Target: C-type lectin domain family 17, member A-like, from *Branchiostoma lanceolatum*

Target sequence: MINIGVSVSQCPDQSIAFNHACYEFSTEELEYDDAKQYCEDRSGTLAMPKTAAVDAYIVGILQYYSSGYPHGYWIGVEEGYQKEPTWSDGTPVWSLTGCRYEVFDEGEPYFPGIRTRMPPQCVMIRTYETPTDFVWMTDTCWEAKRFVCQFGE

Starting binder sequence: MNKKEKIKEKKKMKREISKEYKIYKKLFFKSKKGELSPEEQKEFQEVKQKLKEMLEELAELEKELQ

In silico complex, binder last:
């Protein structure tokens, strides 16, 4: 059953939702920092698909609403201090001791380093390939893209 | 240029840099695999130089807006 809300105001408290969270799939495009702030202003975060089940849920929604959308959707994965992917809550995507889930495209993520002069890189779900290719990759954080917020856990 | 025009120019520069960076990234991955054609090797060097120049221009404009 798909979550009936795409925002906190539209997400029934008792009828959520995948894994005790509501997910909003934007129709607006924002640069990464603005998308992150949008979610946080509403007491959520950019989506952090930390398990295969959550990722499959998000990808499943994107297949029906966003297949062919040429710019991808921002998610809450950022460059860490050692060029490693880091969830926007500060925990490592490549956990050494816990569950570890990621579906980066081959060669991804490519982070140039947070202290370089190169354009900053953020992580999106690619939505312009077949559904089996809705994987994660970096793109320049200044790009305006749709995004996914999560609310709750 | 006044402040409004500089902010507008900064935004335009960022978009152009993003487009150039995508080209750079594609060629970088092909270079790592040893798969650049002679035309692509020339393009890769041109993109690297153009990106360097664009980033320097952006940095200068950002100083002027401080």
């Amino acid at each position: 059953m798909i979550n009936i809300g795409v925002s906190v105001s539209q997400c029934p408290d008792q009828s959520i939702a995948f894994n005790h969270a509501c997910y909003e799939f934007s129709t607006e495009e924002l640069e990464y920092d603005d998308a992150k702030q949008y979610c946080e202003d509403r007491s959520g975060t950019l989506a952090m698909p930390k398990t295969a089940a959550v990722d499959a849920y998000i990808v499943g929604i994107l297949q029906y609403y966003s297949s062919g959308y040429p710019h991808g959707y921002w998610i809450g994965v950022e460059e860490g201090y050692q060029k490693e992917p880091t969830w926007s809550d500060g925990t490592p995507v490549w956990s050494l001791t816990g569950c570890r889930y990621e579906v980066f495209d081959e060669g991804e993520p490519y982070f140039p380093g947070i202290r370089t002069r190169m354009p900053p890189q953020c992580v999106m779900i690619r939505t312009y390939e077949t559904p089996t290719d809705f994987v994660w990759m970096t793109d320049t954080c200044w790009e305006a893209k749709r995004f996914v917020c999560q609310f709750g856990e | 240029m006044n402040k409004k025009e500089k902010i507008k120019e900064k935004k335009k520069m960022k978009r152009e840099i993003s487009k150039e960076y995508k080209i750079y990234k594609k060629l970088f991955f092909k270079s790592k695999k040893g798969e650049l054609s002679p035309e692509e090797q020339k393009e890769f060097q041109e993109v690297k130089q153009k990106l360097k120049e664009m980033l320097e221009e952006l940095a200068e404009l950002e100083k002027e807006l401080q």

The structures and binding outcomes described here were all computed, and none was measured.

## Variant 1: K14->Q

Carrying K14->Q, the binder was predicted to be severely impaired in binding relative to the reference, here the starting design. K14 sits on the binder's first helix, where its side chain packed against the target's W142, a loop residue. The variant's structure was not predicted firmly enough to read contacts for Q14. Glutamine is shorter than lysine and uncharged, so it probably covered the W142 ring less well, though one lost contact hardly accounts for so large a drop. The reference was kept.

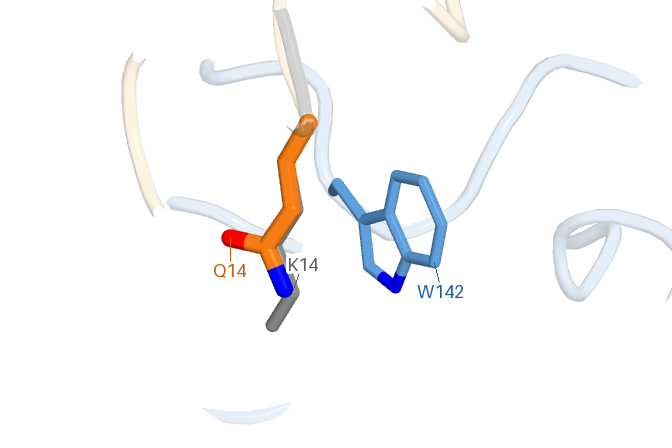
K14->Q laid onto the earlier design's pose, with the old side chain gray, the new one orange and the target's W142 blue. The close-ups each come from a single predicted structure, whose polar contacts are dashed; the text follows the consensus of the predictions, so the two can differ.

## Variant 2: K14->E/Y24->R

Upon K14->E/Y24->R, the complex with the target was predicted to form far less readily than the reference complex. In the reference, K14 packed on the target's W142, while Y24, further along the first helix, packed on the target's Y110 and M118 and hydrogen-bonded to Y110. Neither new side chain could be placed reliably. The first swap reversed a charge close to the target's acidic E143, and the second replaced an aromatic ring with a charged chain; either may have hurt, and the pair does not separate them. Neither swap was carried forward.

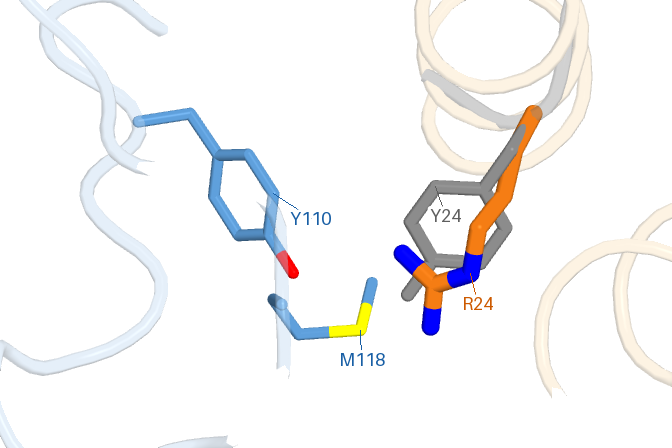
Y24->R laid onto the earlier design's pose, facing the target's Y110 and M118.

## Variant 3: Y24->V

Benchmarked against the reference, the Y24->V variant was predicted to rank lower for binding. This swap tested position 24 alone. The tyrosine had packed on the target's Y110 and M118 and hydrogen-bonded to Y110; the contacts of V24 could not be read with confidence. Valine is small and has neither an aromatic ring nor a hydroxyl group, so it likely filled less of the space beside these two loop residues. The reference stayed unchanged.

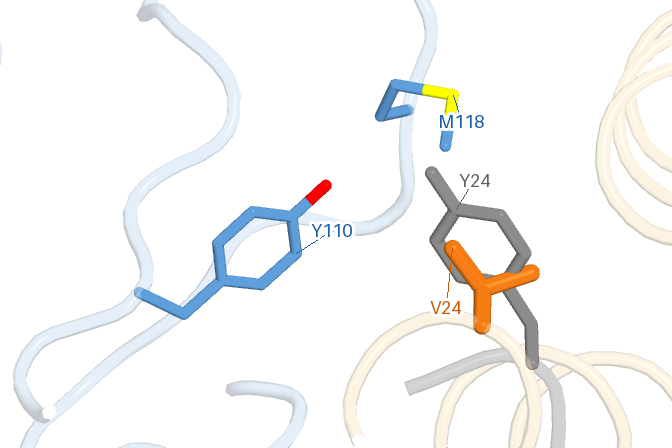
Y24->V beside the target's Y110 and M118.

## Variant 4: K22->E/F29->I

Note on K22->E/F29->I: predicted binding went down. K22, on the first helix, had formed salt bridges with the target's D139 and E143. F29, near that helix's far end, had packed on the target's G107 and Y110. Contacts for the new residues were too uncertain to describe. Glutamate would be expected to repel the two acidic target residues that lysine had attracted, while isoleucine gave up an aromatic ring. The share of each swap is unknown, and both were dropped.

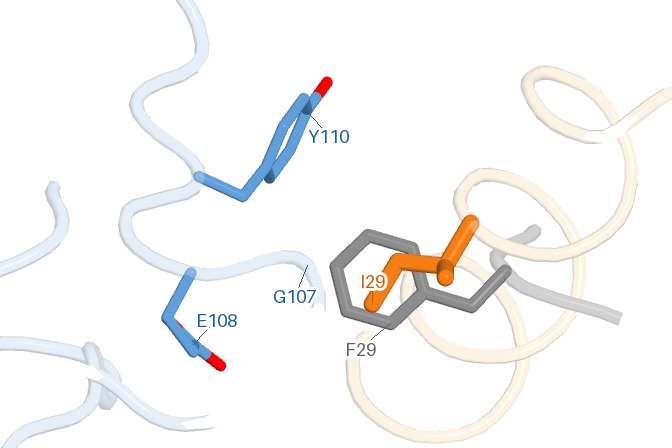
F29->I near the target's G107, E108 and Y110.

## Variant 5: K25->M/F28->D

Carrying K25->M/F28->D, the binder was predicted to be impaired in binding relative to the reference. K25 had made a salt bridge with the target's E108, packed on its Y110, and hydrogen-bonded to both the side chain and the backbone of T138. M25 kept only the packing on Y110. F28 had packed on Y110; D28 still did, and added a hydrogen bond to it. Elsewhere, the binder's L51 gained packing on M118, but S18 and K22 each lost a contact with E143, and Y24 lost its hydrogen bond to Y110. The missing charge at position 25 is a likely contributor, since methionine cannot pair with E108, but the swaps were not tested apart. The reference remained in place.

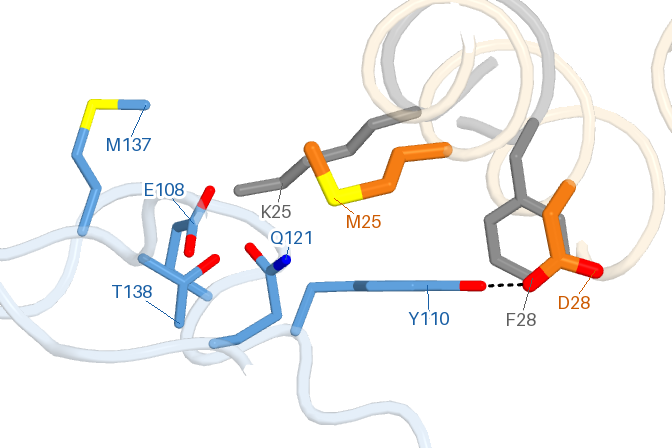
K25->M and F28->D with the target's E108, Y110, Q121, M137 and T138.

## Variant 6: Y21->A/Y24->W

Upon Y21->A/Y24->W, the complex with the target was predicted to form less readily than the reference complex. Y21 had packed on the target's M118, P119 and Q121, and Y24 on Y110 and M118, with a hydrogen bond to Y110. The new contacts could not be resolved. Alanine is far too small to replace the tyrosine's packing, which may explain much of the loss; whether the larger tryptophan helped or hurt cannot be told from this pair. The earlier design was retained.

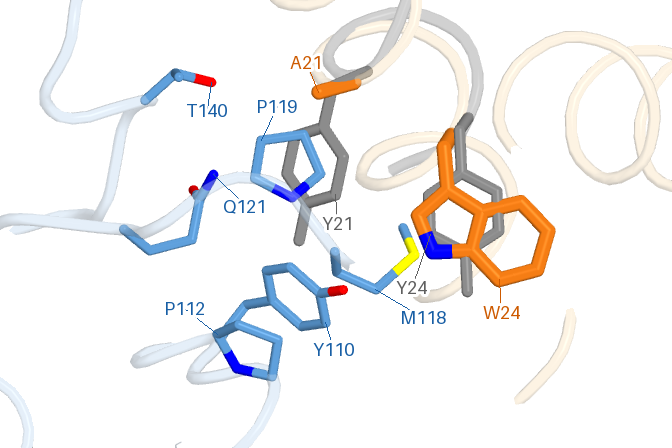
Y21->A and Y24->W with the target's Y110, P112, M118, P119, Q121 and T140.

## Variant 7: K14->Q/F28->K

Benchmarked against the reference, the K14->Q/F28->K variant was predicted to rank far lower for binding. K14 had packed on the target's W142 and F28 on its Y110, and no dependable contacts emerged for either replacement. K14->Q alone had already brought a drop of this class, so the effect of putting a charged lysine in place of the aromatic F28 stayed hidden. Both swaps were set aside.

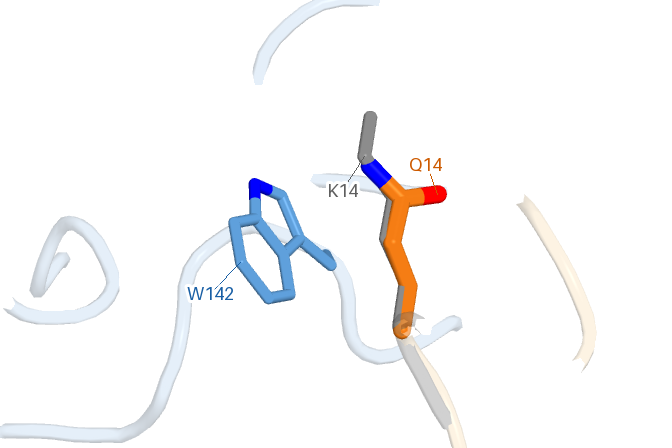
K14->Q laid onto the earlier design's pose, beside the target's W142.

## Variant 8: K14->Q/S18->I

Note on K14->Q/S18->I: predicted binding went down by a large margin. S18, one helical turn after K14, had hydrogen-bonded to the target's E143 and packed against it. Isoleucine cannot form that side-chain hydrogen bond, which may have added to the harm, but the glutamine at position 14 could account for the result by itself. The placement of both new side chains was uncertain. The reference did not change.

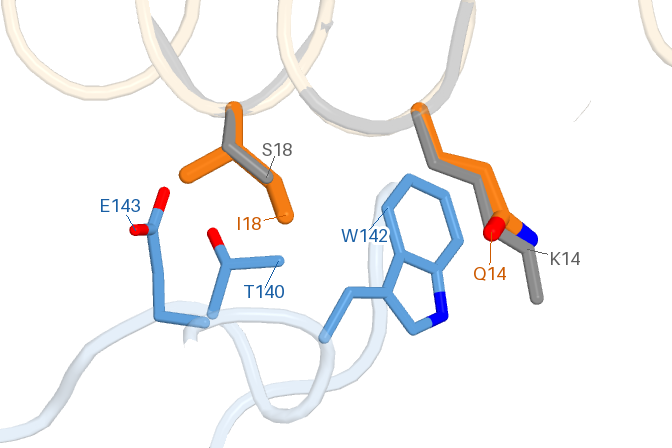
S18->I and K14->Q laid onto the earlier design's pose, near the target's T140, W142 and E143.

## Variant 9: K52->N

Carrying K52->N, the binder was predicted to be improved in binding relative to the reference. K52 lies on the second helix and had no steady contact with the target. N52 made only a slight contact with the target's R117, and S18 lost its packing on E143 while keeping its hydrogen bond. Removing a positive charge near the positively charged R117 may have eased repulsion, though the contacts alone show little reason for the gain. K52->N was carried forward into a new reference.

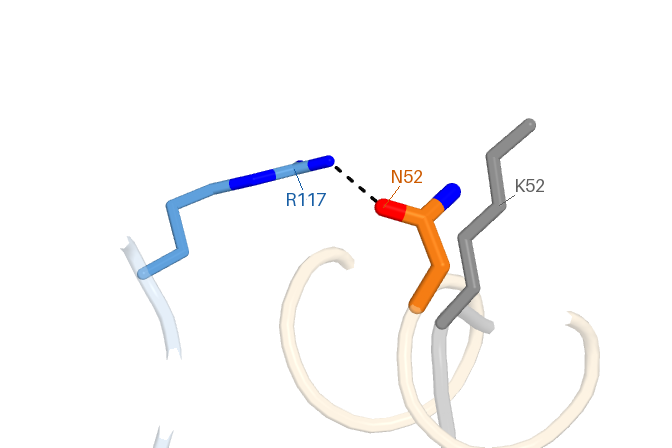
K52->N near the target's R117.

## Variant 10: K22->L/K33->S

Upon K22->L/K33->S, the complex with the target was predicted to form less readily than the new reference complex. K22's salt bridges with the target's D139 and E143 disappeared, leaving L22 in marginal contact with D139. K33 had only grazed E106, and S33 had no steady contact. There were gains elsewhere: K14's backbone and S18 each hydrogen-bonded to W142, and E56 packed on R117. These did not make up the difference, perhaps because uncharged leucine suits an acidic patch poorly. The reference was left as it stood.

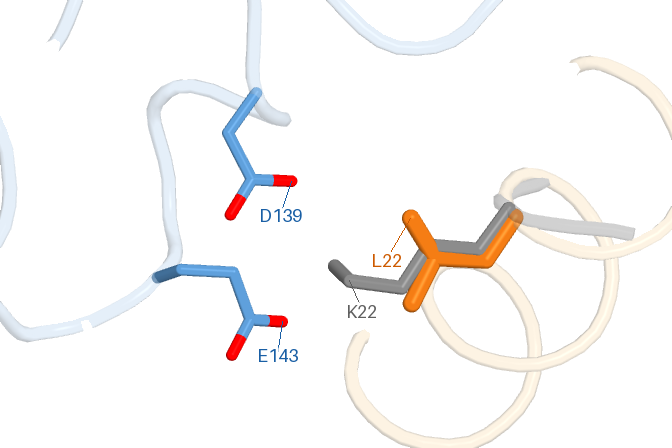
K22->L beside the target's D139 and E143.

## Variant 11: K14->Q

Benchmarked against the reference, now carrying N52, the K14->Q variant was predicted to rank far lower for binding. K14 still packed on the target's W142 before the swap, and Q14 again had no reliable placement. The result matched the one seen in the starting design, so N52 did not compensate for the loss of lysine's length and charge. Position 14 stayed lysine.

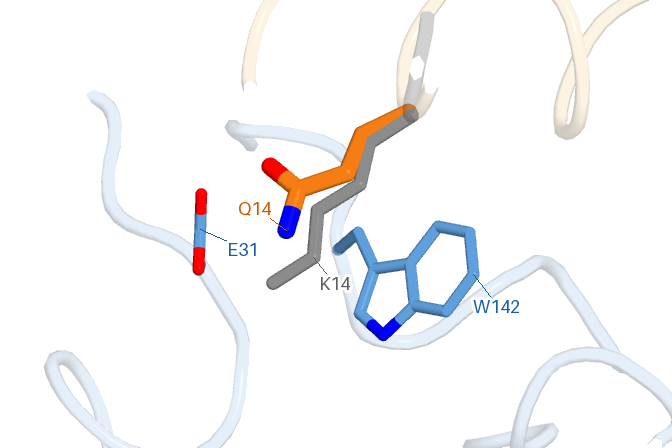
K14->Q laid onto the earlier design's pose, with the target's E31 and W142.

## Variant 12: K22->Y/Y24->F

Note on K22->Y/Y24->F: predicted binding went down. K22 lost its salt bridges with the target's D139 and E143, and Y22 found no steady contact in their place. F24 still packed on M118 but lost the packing on Y110 and the hydrogen bond to it, and the binder's K25 also stopped packing on Y110. The loss of positive charge at position 22 is a plausible cause, as tyrosine cannot form those salt bridges, but the change at position 24 may have contributed. Neither swap was kept.

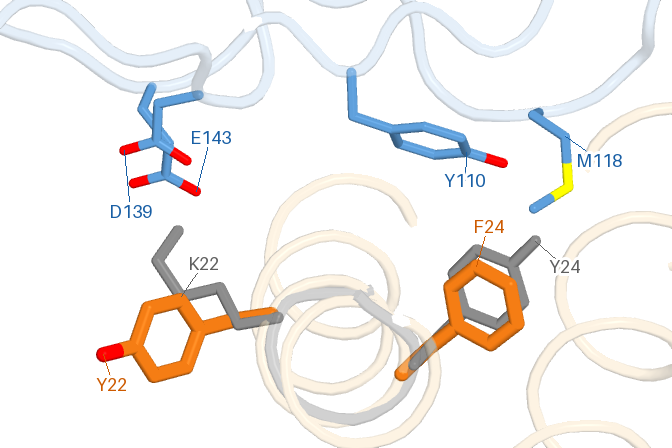
Y24->F and K22->Y with the target's Y110, M118, D139 and E143.

## Variant 13: F44->K/L55->M

Carrying F44->K/L55->M, the binder was predicted to be improved in binding relative to the reference. L55, on the second helix, had packed on the target's M118 and P119; M55 packed on those and also on R117 and W142. Position 44 had no steady target contact before or after. K14's backbone and S18 gained hydrogen bonds to W142, and Y21 gained packing on Y110, while K22 lost its salt bridge with E143 and Y24 its hydrogen bond to Y110. Methionine's longer, flexible chain may explain the wider contact, but the gain cannot be assigned to either swap. Both entered the new reference.

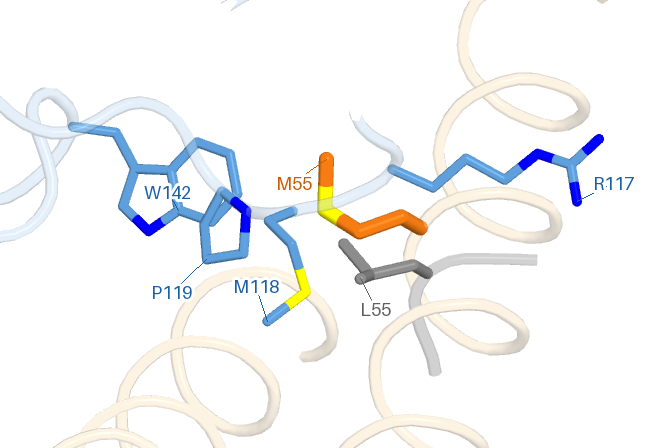
L55->M with the target's R117, M118, P119 and W142.

## Variant 14: K14->Q

Upon K14->Q, the complex with the target was predicted to form far less readily than the updated reference complex. K14 now packed on the target's W142 and also hydrogen-bonded to it through its own backbone. Glutamine has a backbone too, so the changed side chain is the likelier source of the harm, although Q14's contacts could not be established. The swap was not adopted.

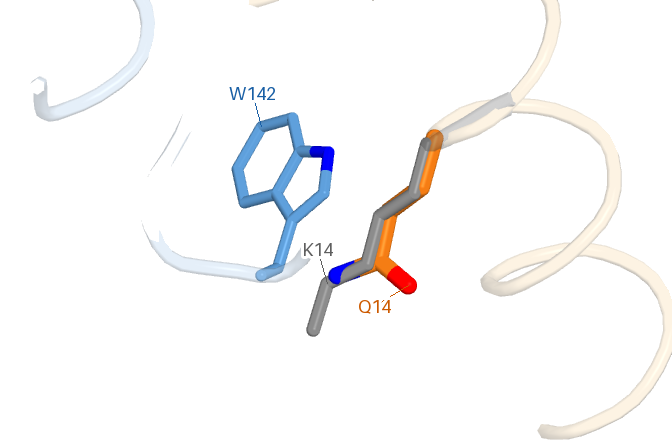
K14->Q laid onto the earlier design's pose, beside the target's W142.

## Variant 15: I17->T/Y21->R

Benchmarked against the reference, the I17->T/Y21->R variant was predicted to rank far lower for binding. I17 had packed on the target's P119 and W142, and Y21 on Y110, M118, P119 and Q121. The new residues had no trustworthy contacts. Both swaps put more polar side chains into a largely nonpolar contact area, which probably weakened it, but their separate effects are unknown. The reference was unaltered.

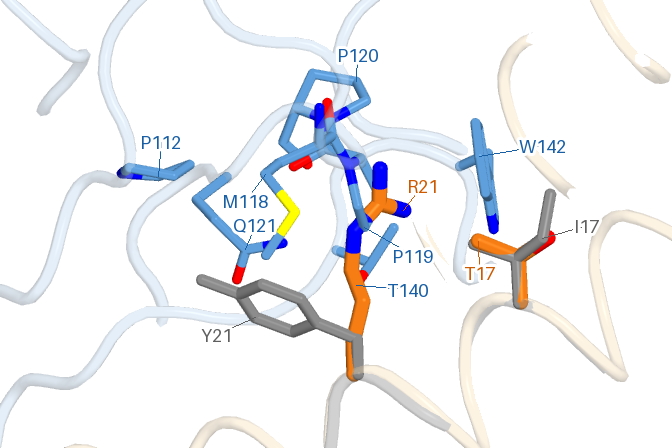
Y21->R and I17->T laid onto the earlier design's pose, near the target's P112, M118, P119, P120, Q121, T140 and W142.

## Variant 16: K14->E/M55->Y

Note on K14->E/M55->Y: predicted binding went down sharply. K14 had packed on the target's W142, and M55 had spanned R117, M118, P119 and W142. Neither replacement could be positioned with confidence. Glutamate brought a negative charge near the target's E143, a likely source of harm; whether the bulkier, more rigid tyrosine also hurt was not isolated. K14 and M55 were both retained.

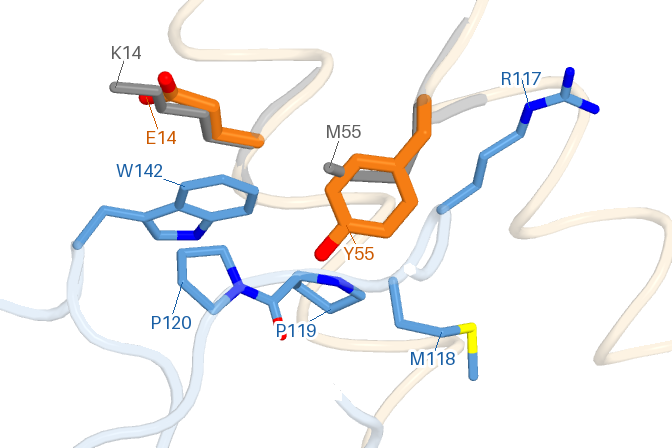
M55->Y and K14->E laid onto the earlier design's pose, near the target's R117, M118, P119, P120 and W142.

## Variant 17: E56->D/A59->Y

Carrying E56->D/A59->Y, the binder was predicted to be improved in binding relative to the reference. On the second helix, E56 had both packed on the target's R117 and formed a salt bridge with it. The shorter D56 kept the salt bridge but not the packing. Position 59 had no steady target contact with either residue. The contacts therefore do not explain the gain, and the swaps were not separated. Both were carried into the next reference.

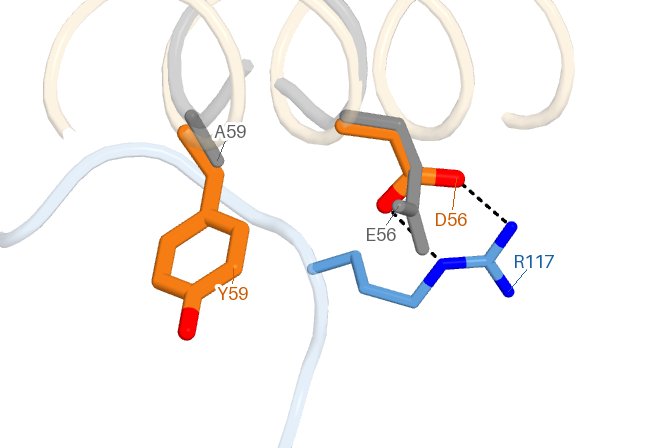
E56->D and A59->Y near the target's R117.

## Variant 18: K3->R/K14->Q

Upon K3->R/K14->Q, the complex with the target was predicted to form far less readily than the reference complex. K3, near the start of the first helix, had no steady target contact, and arginine preserved its positive charge. K14 had packed on W142 and hydrogen-bonded to it through its backbone. Glutamine's weaker fit to W142 is the likelier cause, given its earlier results, but this pair does not prove it. Both swaps were discarded.

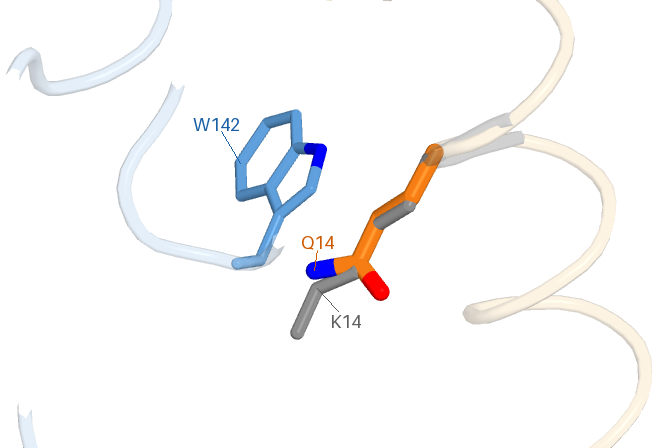
K14->Q laid onto the earlier design's pose, beside the target's W142.

## Variant 19: K14->Q

Benchmarked against the reference, the K14->Q variant was predicted to rank far lower for binding. This was the single swap in the background containing D56 and Y59. K14 had the same packing and backbone hydrogen bond to the target's W142 as before, and Q14 could not be placed dependably. The improvements on the second helix evidently did not remove the predicted need for lysine here. The reference was preserved.

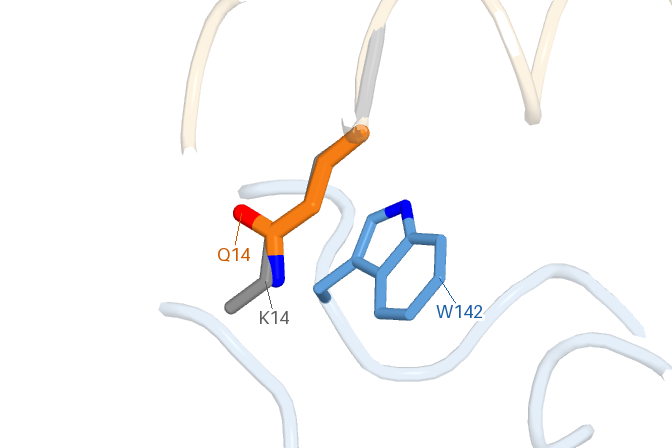
K14->Q laid onto the earlier design's pose, beside the target's W142.

## Final design

The best design overall was the reference carrying K52->N, F44->K/L55->M and E56->D/A59->Y. It was predicted to bind far better than the starting design.

Final binder sequence: MNKKEKIKEKKKMKREISKEYKIYKKLFFKSKKGELSPEEQKEKQEVKQKLNEMMDELYELEKELQ

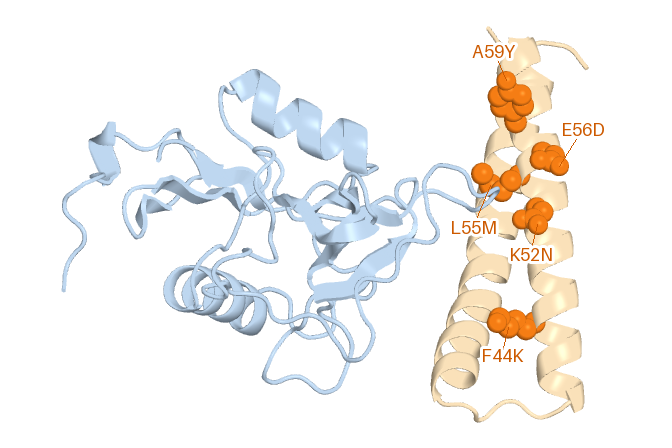
The whole final complex, with the target pale blue, the binder pale orange and the side chains that differ from the start shown as orange spheres.

## What this target wants from a binder

The predictions favor a first helix that combines positive charge with nonpolar and aromatic packing. Position 14 gave the clearest lesson: lysine belongs against the target's W142. Glutamine alone was strongly unfavorable in every background tried, and glutamate fared as badly in combinations.

Positions 22 and 25 also favor lysine, facing D139 and E108 respectively. Acidic, nonpolar or aromatic replacements at 22, and methionine at 25, all came with weaker predicted binding, though always alongside another swap.

Positions 17, 21, 24, 28 and 29 supply packing around W142, M118, P119 and Y110. The predictions favor keeping isoleucine at 17 and aromatic residues at the other four. Only Y24->V was tested alone; the remaining evidence comes from pairs. S18 suits a small hydrogen-bonding residue near W142 and E143, but its one replacement was masked by K14->Q.

On the second helix, asparagine is favored over lysine at 52, near the positively charged R117. Methionine at 55 offers broad packing, and an acidic residue at 56 can pair with R117, but the benefits at 55 and 56 remain tied to the swaps made with them. The changes at 44 and 59 came with gains that no direct contact explains.

Above all, the predictions advise against losing K14, placing negative charge opposite D139 and E143, or trimming the large side chains that cover the target's loops.